Scientist: A tryptophan, the largest of the side chains, sits on a helix in the site on our target, a toxin from Rhodobacterales. The binder is a nanobody.

The target sequence is MKDLRLSDRAQSDMAEIWTYSFETFGAVQAERYIRDIHSVFIALCTGSARWHPADDLRQGYRRARVGSHFVFFVETGDAVEVVRVLHQRMDAGRWV

The starting nanobody is EVQLVESGGGLVQAGGSLRLSCVASGITIGIGLYAWYRQPPGNERDWVATIGFSFTLYADSVKGRFTVSRDNAKNTLYLQMNSLEPEDTATYYCWDYGNKIWGQGTLVTVSS

Computed backbone of the complex, before any changes:
């Protein structure tokens, strides 16, 4: 089991997802979506999540889908480091 | 002014317990989304726990030992830490997703 780390930008991404979801869909749906994202984070740390290489963006980067977002991350010996959590319609090359 | 102030840190022997508090001011914690993070010396901040109004999630390294809770009447979040290990030594921060603010942190040192 690896530790979970979020970059400062990923922290802001999560805050923005929360705020948008809360304002648009209300607290119940926003909590469900945040919980879903965290479940993918946990699954990445246990090695049980599906992911795809994202070396075309940066060598060693990977991505995993959750709902309408991609989780971009790197894996080190002792941690999964979430770099960004971006909406699927965003240009990953510009924002990662 | 929105602030989060952590307290309750200190020096404790391995196997011991501490309860951290995060007192919010300038906001009501209500139905918000909050987290505890910790930063070991010389390292990045690691996620510890997330608390919403109807759910909690824990990092595997603390599951079964740590419990996050809230007391809305006191506008306070808590992190109860049991069975502490030297690897739990860190500065602990609370985070408010809605307002994008960190607390100032409280130091926990676990001696072997």
């Amino acid at each position: 089991m690896k530790d979970l780390r979020l970059s400062d930008r990923a922290q802001s991404d999560m805050a923005e997802i929360w705020t948008y979801s809360f304002e648009t869909f209300g607290a119940v749906q926003a909590e469900r979506y945040i919980r879903d994202i965290h479940s993918v984070f946990i699954a990445l740390c246990t090695g049980s999540a599906r992911w795809h290489p994202a070396d075309d963006l940066r060598q060693g980067y990977r991505r995993a889908r959750v709902g309408s977002h991609f989780v971009f991350f790197v894996e080190t010996g002792d941690a999964v480091e979430v770099v960004r959590v971006l909406h699927q319609r965003m240009d990953a090359g510009r924002w990662v | 002014e929105v602030q989060l102030v952590e307290s309750g840190g200190g020096l404790v022997q391995a196997g011991g317990s501490l309860r951290l508090s995060c007192v919010a001011s300038g906001i009501t914690i209500g139905i918000g989304l909050y987290a505890w993070y910790r930063q070991p010396p010389g390292n990045e901040r690691d996620w510890v726990a997330t608390i919403g109004f109807s759910f909690t999630l824990y990092a595997d390294s603390v599951k079964g030992r740590f419990t996050v809770s809230r007391d809305n009447a006191k506008n306070t979040l808590y992190l109860q830490m049991n069975s502490l290990e030297p690897e739990d030594t860190a500065t602990y921060y609370c985070w408010d997703y809605g307002n994008k603010i960190w607390g100032q942190g409280t130091l926990v040192t676990v001696s072997s």

How do they meet?

Colleague: Every structure and outcome here is computed, with no affinity measurement behind it. Numbering runs sequentially along each chain, not by an antibody scheme, and that tryptophan is target W18. The binder's L33 in CDR1 and Y97 in CDR3 both rest against it. CDR2 lies along target E31, R35 and H38, while the framework reaches target Q11 and the strand around L4 and R5.

Scientist: What does the CDR2 swap F55L do?

Colleague: That design is far inferior to the start by the score. F55 lies against target E31 and R35, whereas L55 meets target M14, A15 and W18 because the nanobody docks differently. The ring may help set the original orientation.

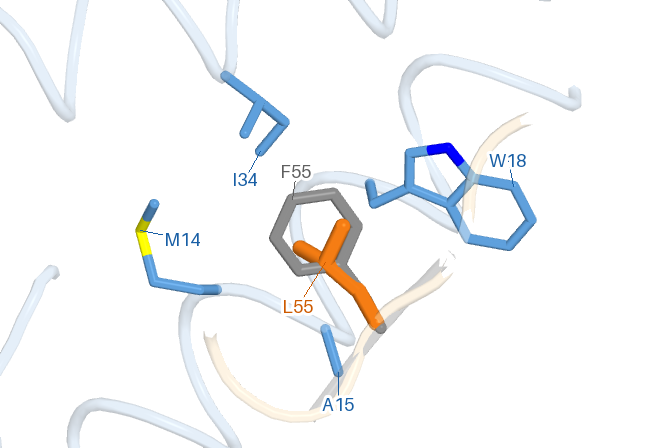
F55L near target M14, A15, W18 and I34, with the old binder laid onto the new pose, the old side chain gray, the new one orange and target residues blue. Dashes in these pictures mark polar contacts in a single prediction; the text follows the consensus of the predictions, so the two can differ.

Scientist: And F53S, in the same loop?

Colleague: The predicted effect is positive. The phenylalanine touches target A27, V28 and E31. Serine gives up that packing, keeps the backbone hydrogen bond to E31 and adds one through its side chain, so a hydroxyl may suit this acidic spot better. Binder W95 also gains contact with target Q11. This becomes the running best.

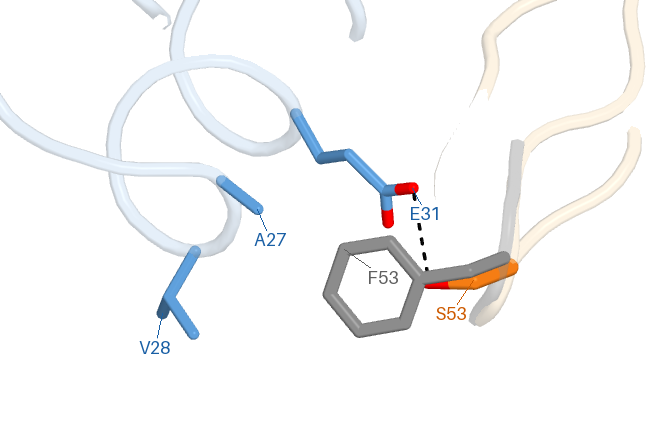
F53S beside target A27, V28 and E31.

Scientist: What about adding T50S/Y97W, in CDR2 and CDR3?

Colleague: By the score, it is inferior to the running best. Serine, like threonine, touches and hydrogen-bonds to target H38. At binder position 97, tryptophan keeps target M14 and A15 but trades W18 for Q11. Losing W18 could matter, though the swaps aren't separated.

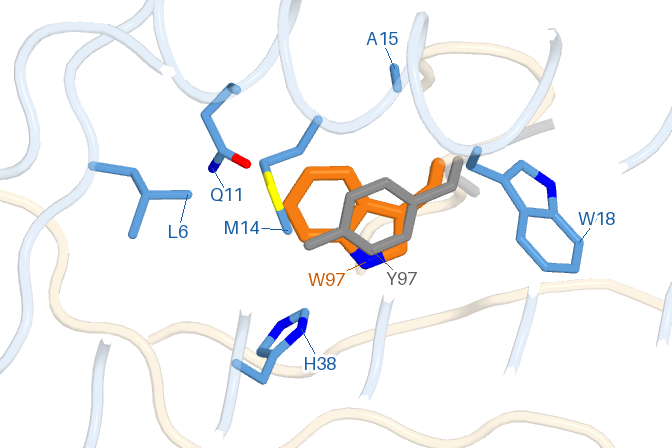
Y97W among target L6, Q11, M14, A15, W18 and H38.

Scientist: How does S54E fare in CDR2?

Colleague: The predicted effect is about neutral, so serine stays. Glutamate loses the side-chain hydrogen bond to target E31 but retains the backbone one, suggesting that the hydroxyl is dispensable here.

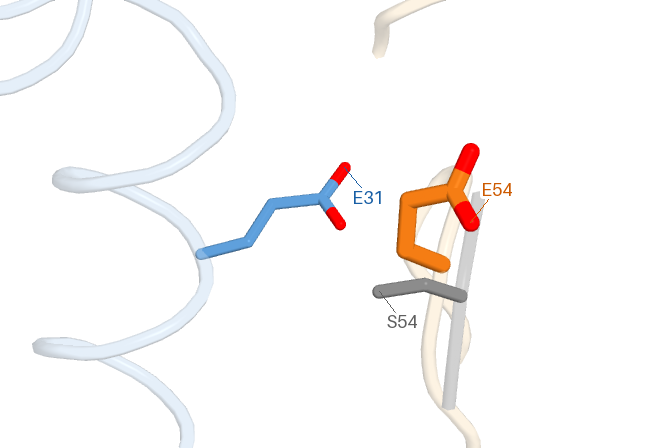
S54E beside target E31.

Scientist: What happens with Y97V in CDR3?

Colleague: It has a large negative predicted effect. Tyrosine spans target M14, A15 and W18, while the valine design has no reliable placement. A short, branched side chain probably cannot cover that stretch of helix.

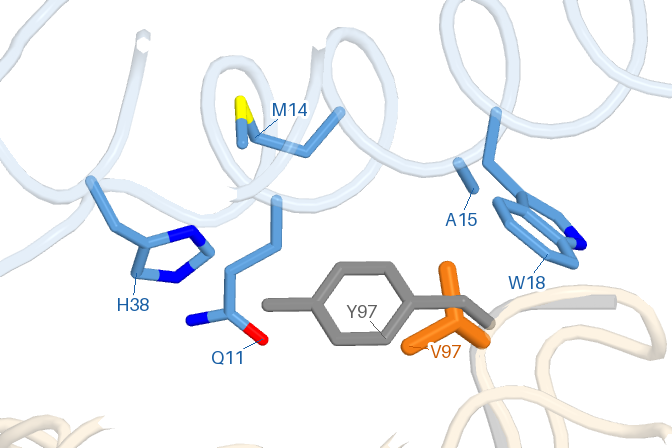
Y97V with target Q11, M14, A15, W18 and H38.

Scientist: And T50V/F55S, both in CDR2?

Colleague: The pair is far inferior by the score. Valine lacks the hydroxyl that bonds to target H38, and serine lacks the ring that lies on target E31 and R35. The docking becomes uncertain, and either loss could be responsible.

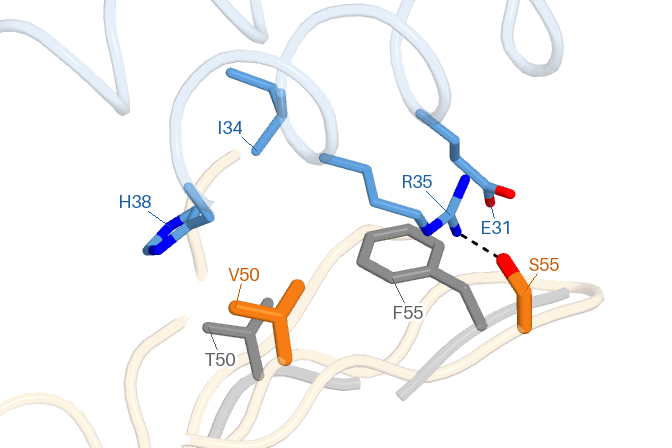
T50V/F55S with target E31, I34, R35 and H38.

Scientist: Suppose CDR2 takes S53Y.

Colleague: The predicted effect is strongly negative. Serine's hydrogen bonds to target E31 give way to a complex too uncertain to interpret. Bulk alone doesn't explain it, since the starting design accommodates phenylalanine here.

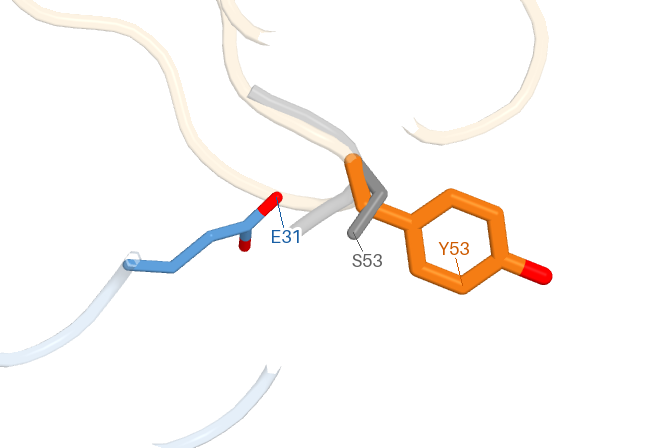
S53Y near target E31, with the variant laid onto the earlier design's pose.

Scientist: What does K100H do in CDR3?

Colleague: By the score, that design is far inferior. Both side chains touch target A15, but only lysine forms a salt bridge with target E16. Histidine is shorter and mostly uncharged, so the missing charge pair is the likely cost.

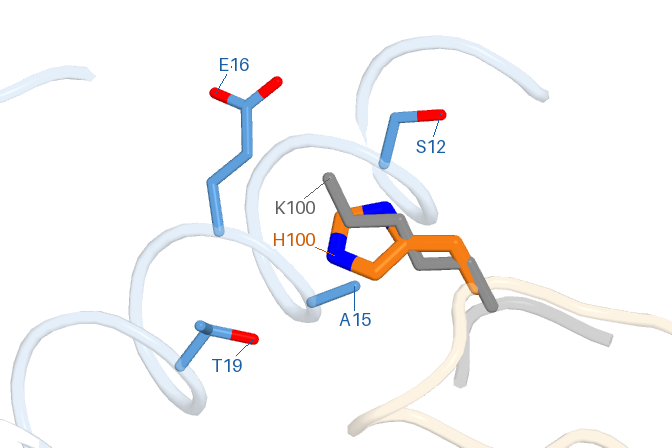
K100H with target S12, A15, E16 and T19.

Scientist: Over in CDR1, how about G32E?

Colleague: Its predicted effect is large and negative. Glycine and glutamate each only graze target W18, but binder Y97 loses contact with target A15. The harm may be indirect, perhaps because the loop needs glycine's backbone freedom.

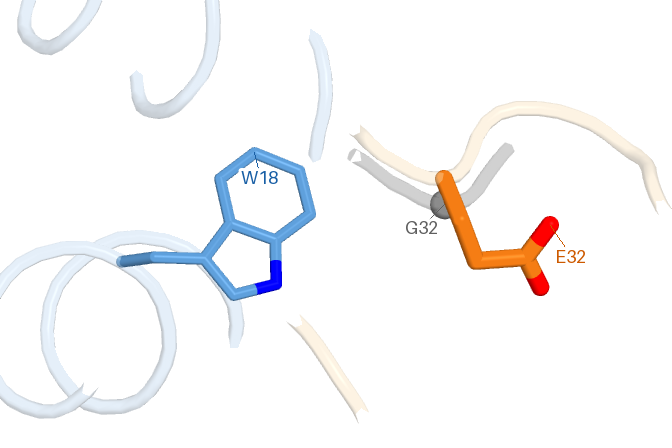
G32E beside target W18.

Scientist: And L57P in CDR2?

Colleague: That is inferior by the score. Proline keeps leucine's contact with target H38 but drops R35. Binder S54 and F55 gain backbone hydrogen bonds to that helix, yet framework W47 loses its backbone bond to target L4 and its contact with target I42. Those losses may outweigh the local gains.

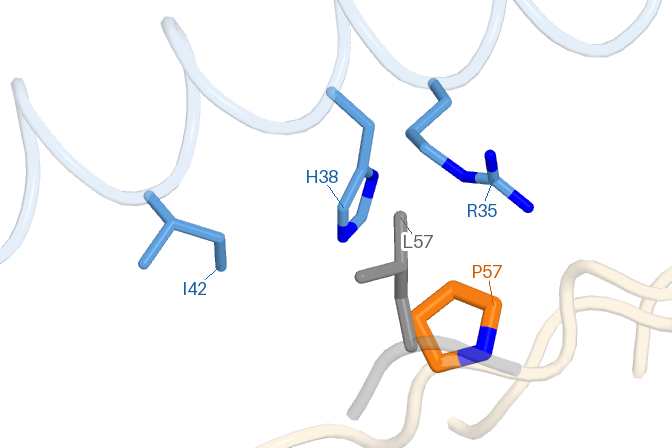
L57P with target R35, H38 and I42.

Scientist: What about S54D in that loop?

Colleague: The predicted effect is strongly negative. Aspartate gains a salt bridge with target R35, but loses serine's hydrogen bonds to target E31 and puts a like charge beside it. Binder W47 and W95 also lose target I42 and Q11, respectively. Since glutamate is tolerated, the trouble is probably where the shorter acid holds its charge, along with the lost backbone bond.

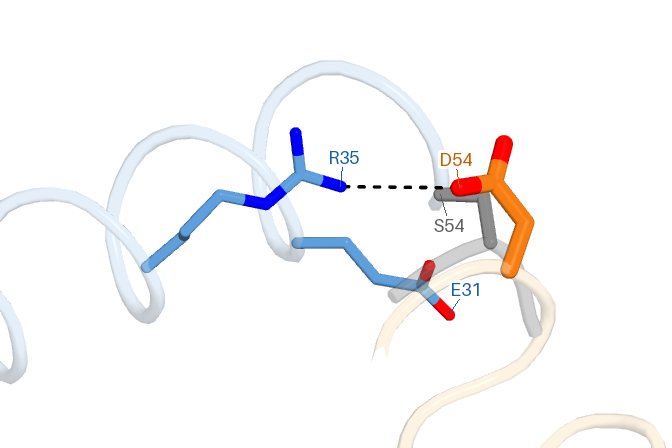
S54D with target E31 and R35.

Scientist: How does L33F in CDR1 compare?

Colleague: It comes out far inferior by the score. Phenylalanine keeps leucine's contacts with target W18 and I34 and adds H38, but binder Y97 comes off W18. The larger ring may crowd a surface that the two binder residues share.

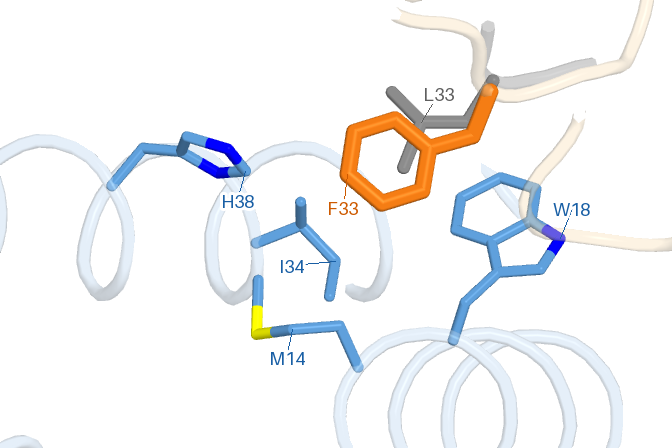
L33F among target M14, W18, I34 and H38.

Scientist: What comes of Y58G in CDR2?

Colleague: This design is superior by the score, and Y58G joins F53S in the running best. Neither tyrosine nor glycine does more than brush target I42, while binder S61 gains contact with target M1. The backbone may settle differently, but the contacts offer little explanation.

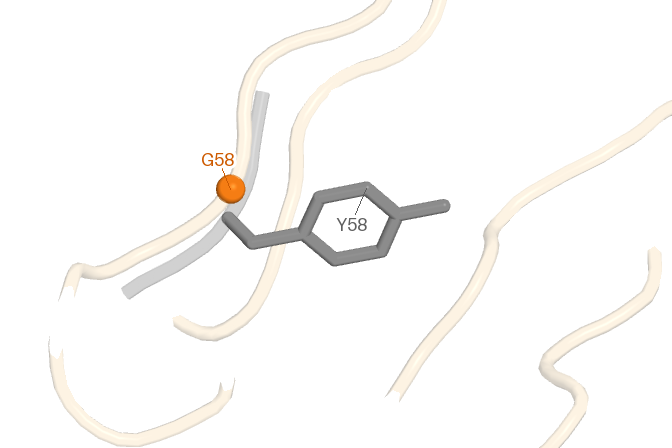
Y58G, with no target residue close enough to be drawn.

Scientist: From there, what about G58S/Y97A, in CDR2 and CDR3?

Colleague: Together they have a large negative predicted effect. No dependable docking emerges. G58 hardly meets the target, whereas Y97 covers target M14, A15 and W18, so I suspect the missing ring, although the serine could contribute.

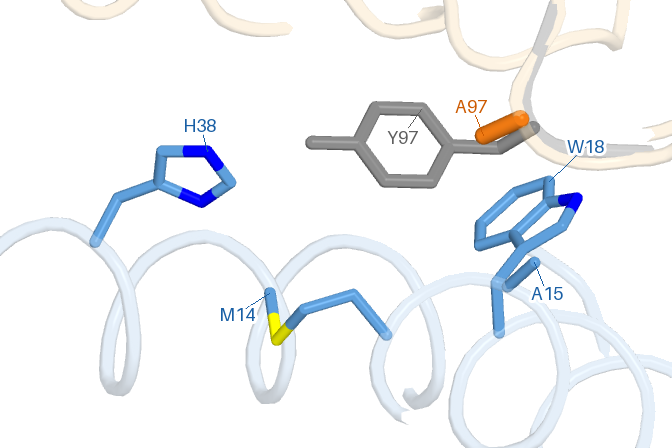
Y97A near target M14, A15, W18 and H38, with the variant laid onto the earlier design's pose.

Scientist: And G32H in CDR1?

Colleague: Far inferior to the running best, by the score. Histidine only skims target W18, as glycine does, and binder S61 loses target M1. With two quite different replacements faring badly, glycine plausibly matters for the loop's shape.

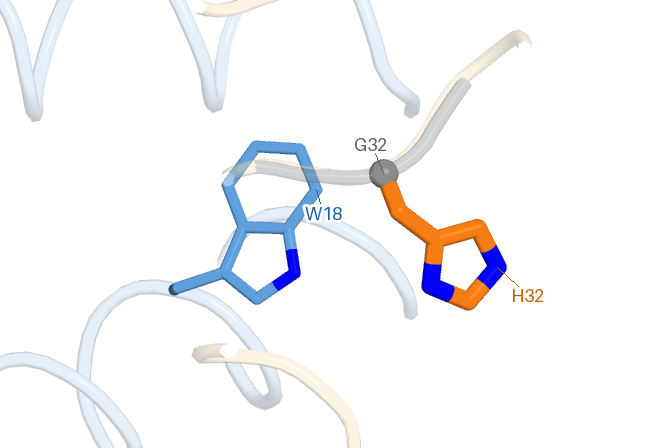
G32H beside target W18.

Scientist: What does I31T/L57I do, across CDR1 and CDR2?

Colleague: The predicted effect is positive, and both swaps enter the running best. Threonine keeps isoleucine's contact with target F22. Binder position 57 shifts from target R35 and H38 to H38 and I42, and binder F55 gains target I34. More hydrophobic packing along that helix may be the benefit, but neither swap can take the credit alone.

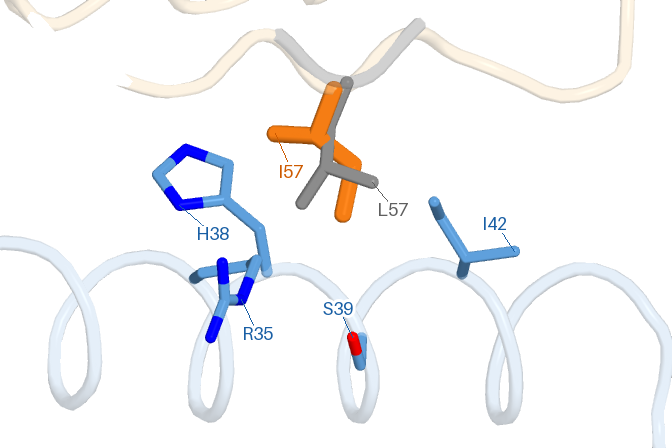
L57I with target R35, H38, S39 and I42.

Scientist: How about S53T in CDR2?

Colleague: It is roughly level by the score, and serine is kept. Threonine makes the same backbone and side-chain hydrogen bonds to target E31, so either small hydroxyl residue seems to serve.

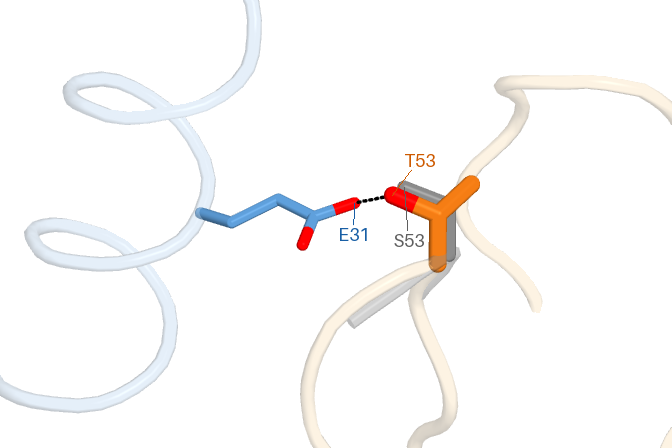
S53T beside target E31.

Scientist: And T50Y, also in CDR2?

Colleague: The predicted effect is strongly negative. Tyrosine still touches target H38 but lacks threonine's hydrogen bond to it. Framework E44 and D46 also lose their packing against target R5 and D3, respectively, which suggests that the bulky ring shifts the framework against that strand.

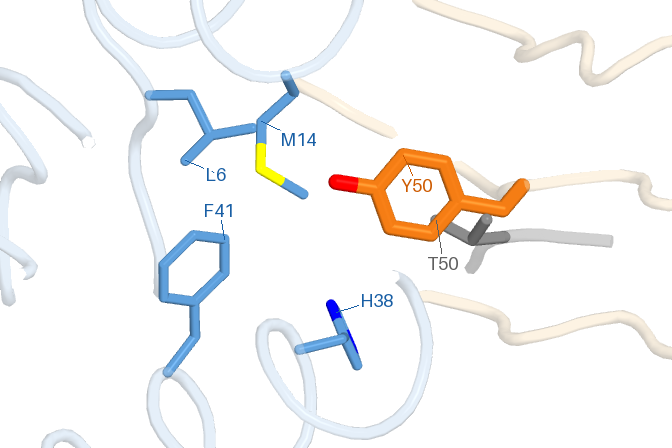
T50Y among target L6, M14, H38 and F41.

Scientist: What happens with T31W/I57L, in CDR1 and CDR2?

Colleague: That design is inferior by the score. Threonine sits against target F22, whereas tryptophan only grazes F22 and W18. Leucine returns to target R35 and H38, giving up I42. Either change could account for the decline.

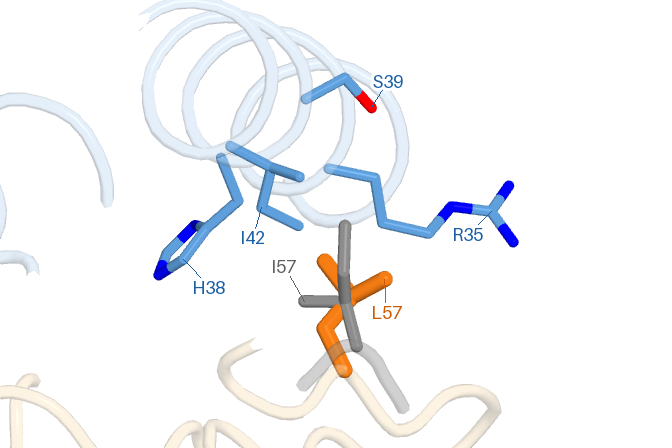
I57L with target R35, H38, S39 and I42.

Scientist: Which design is best overall?

Colleague: The one carrying I31T/F53S/L57I/Y58G. It is far superior to the start by the score, and its interface is predicted with confidence.

Its sequence is EVQLVESGGGLVQAGGSLRLSCVASGITIGTGLYAWYRQPPGNERDWVATIGSSFTIGADSVKGRFTVSRDNAKNTLYLQMNSLEPEDTATYYCWDYGNKIWGQGTLVTVSS

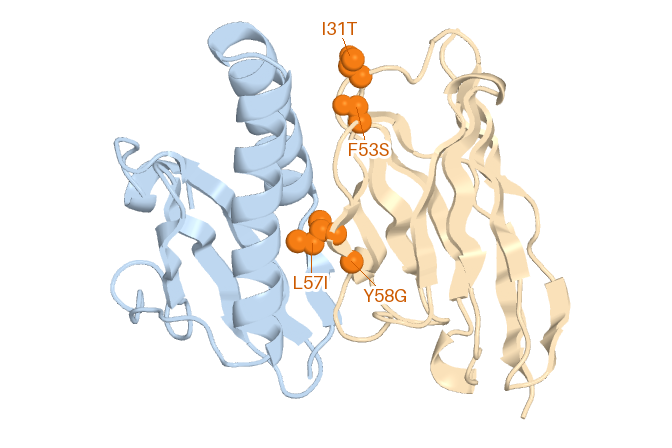
The whole final complex, with the target pale blue, the binder pale orange and the side chains that differ from the start as orange spheres.

Scientist: So what does this target want from a binder?

Colleague: The predictions favor binder Y97 across target M14, A15 and W18, with L33 sharing W18 and the positive K100 paired with target E16. In CDR2 they favor a small hydroxyl residue at 53 and a backbone hydrogen bond from 54, both to target E31, plus an aromatic F55 and a compact T50 bonded to target H38. Binder T31 on target F22 and I57 on target H38 and I42 are favored as a pair, and glycine is preferred at binder positions 32 and 58.

The modelled framework carries contacts too, though no swap tests them: W47 with target L4, D46 with target R5, and Y37 and W102 with target Q11. On the binder, the predictions argue against tyrosine at 50 or 53, phenylalanine at 33, aspartate at 54, proline at 57, and giving up the rings at 55 and 97 or the charge at 100.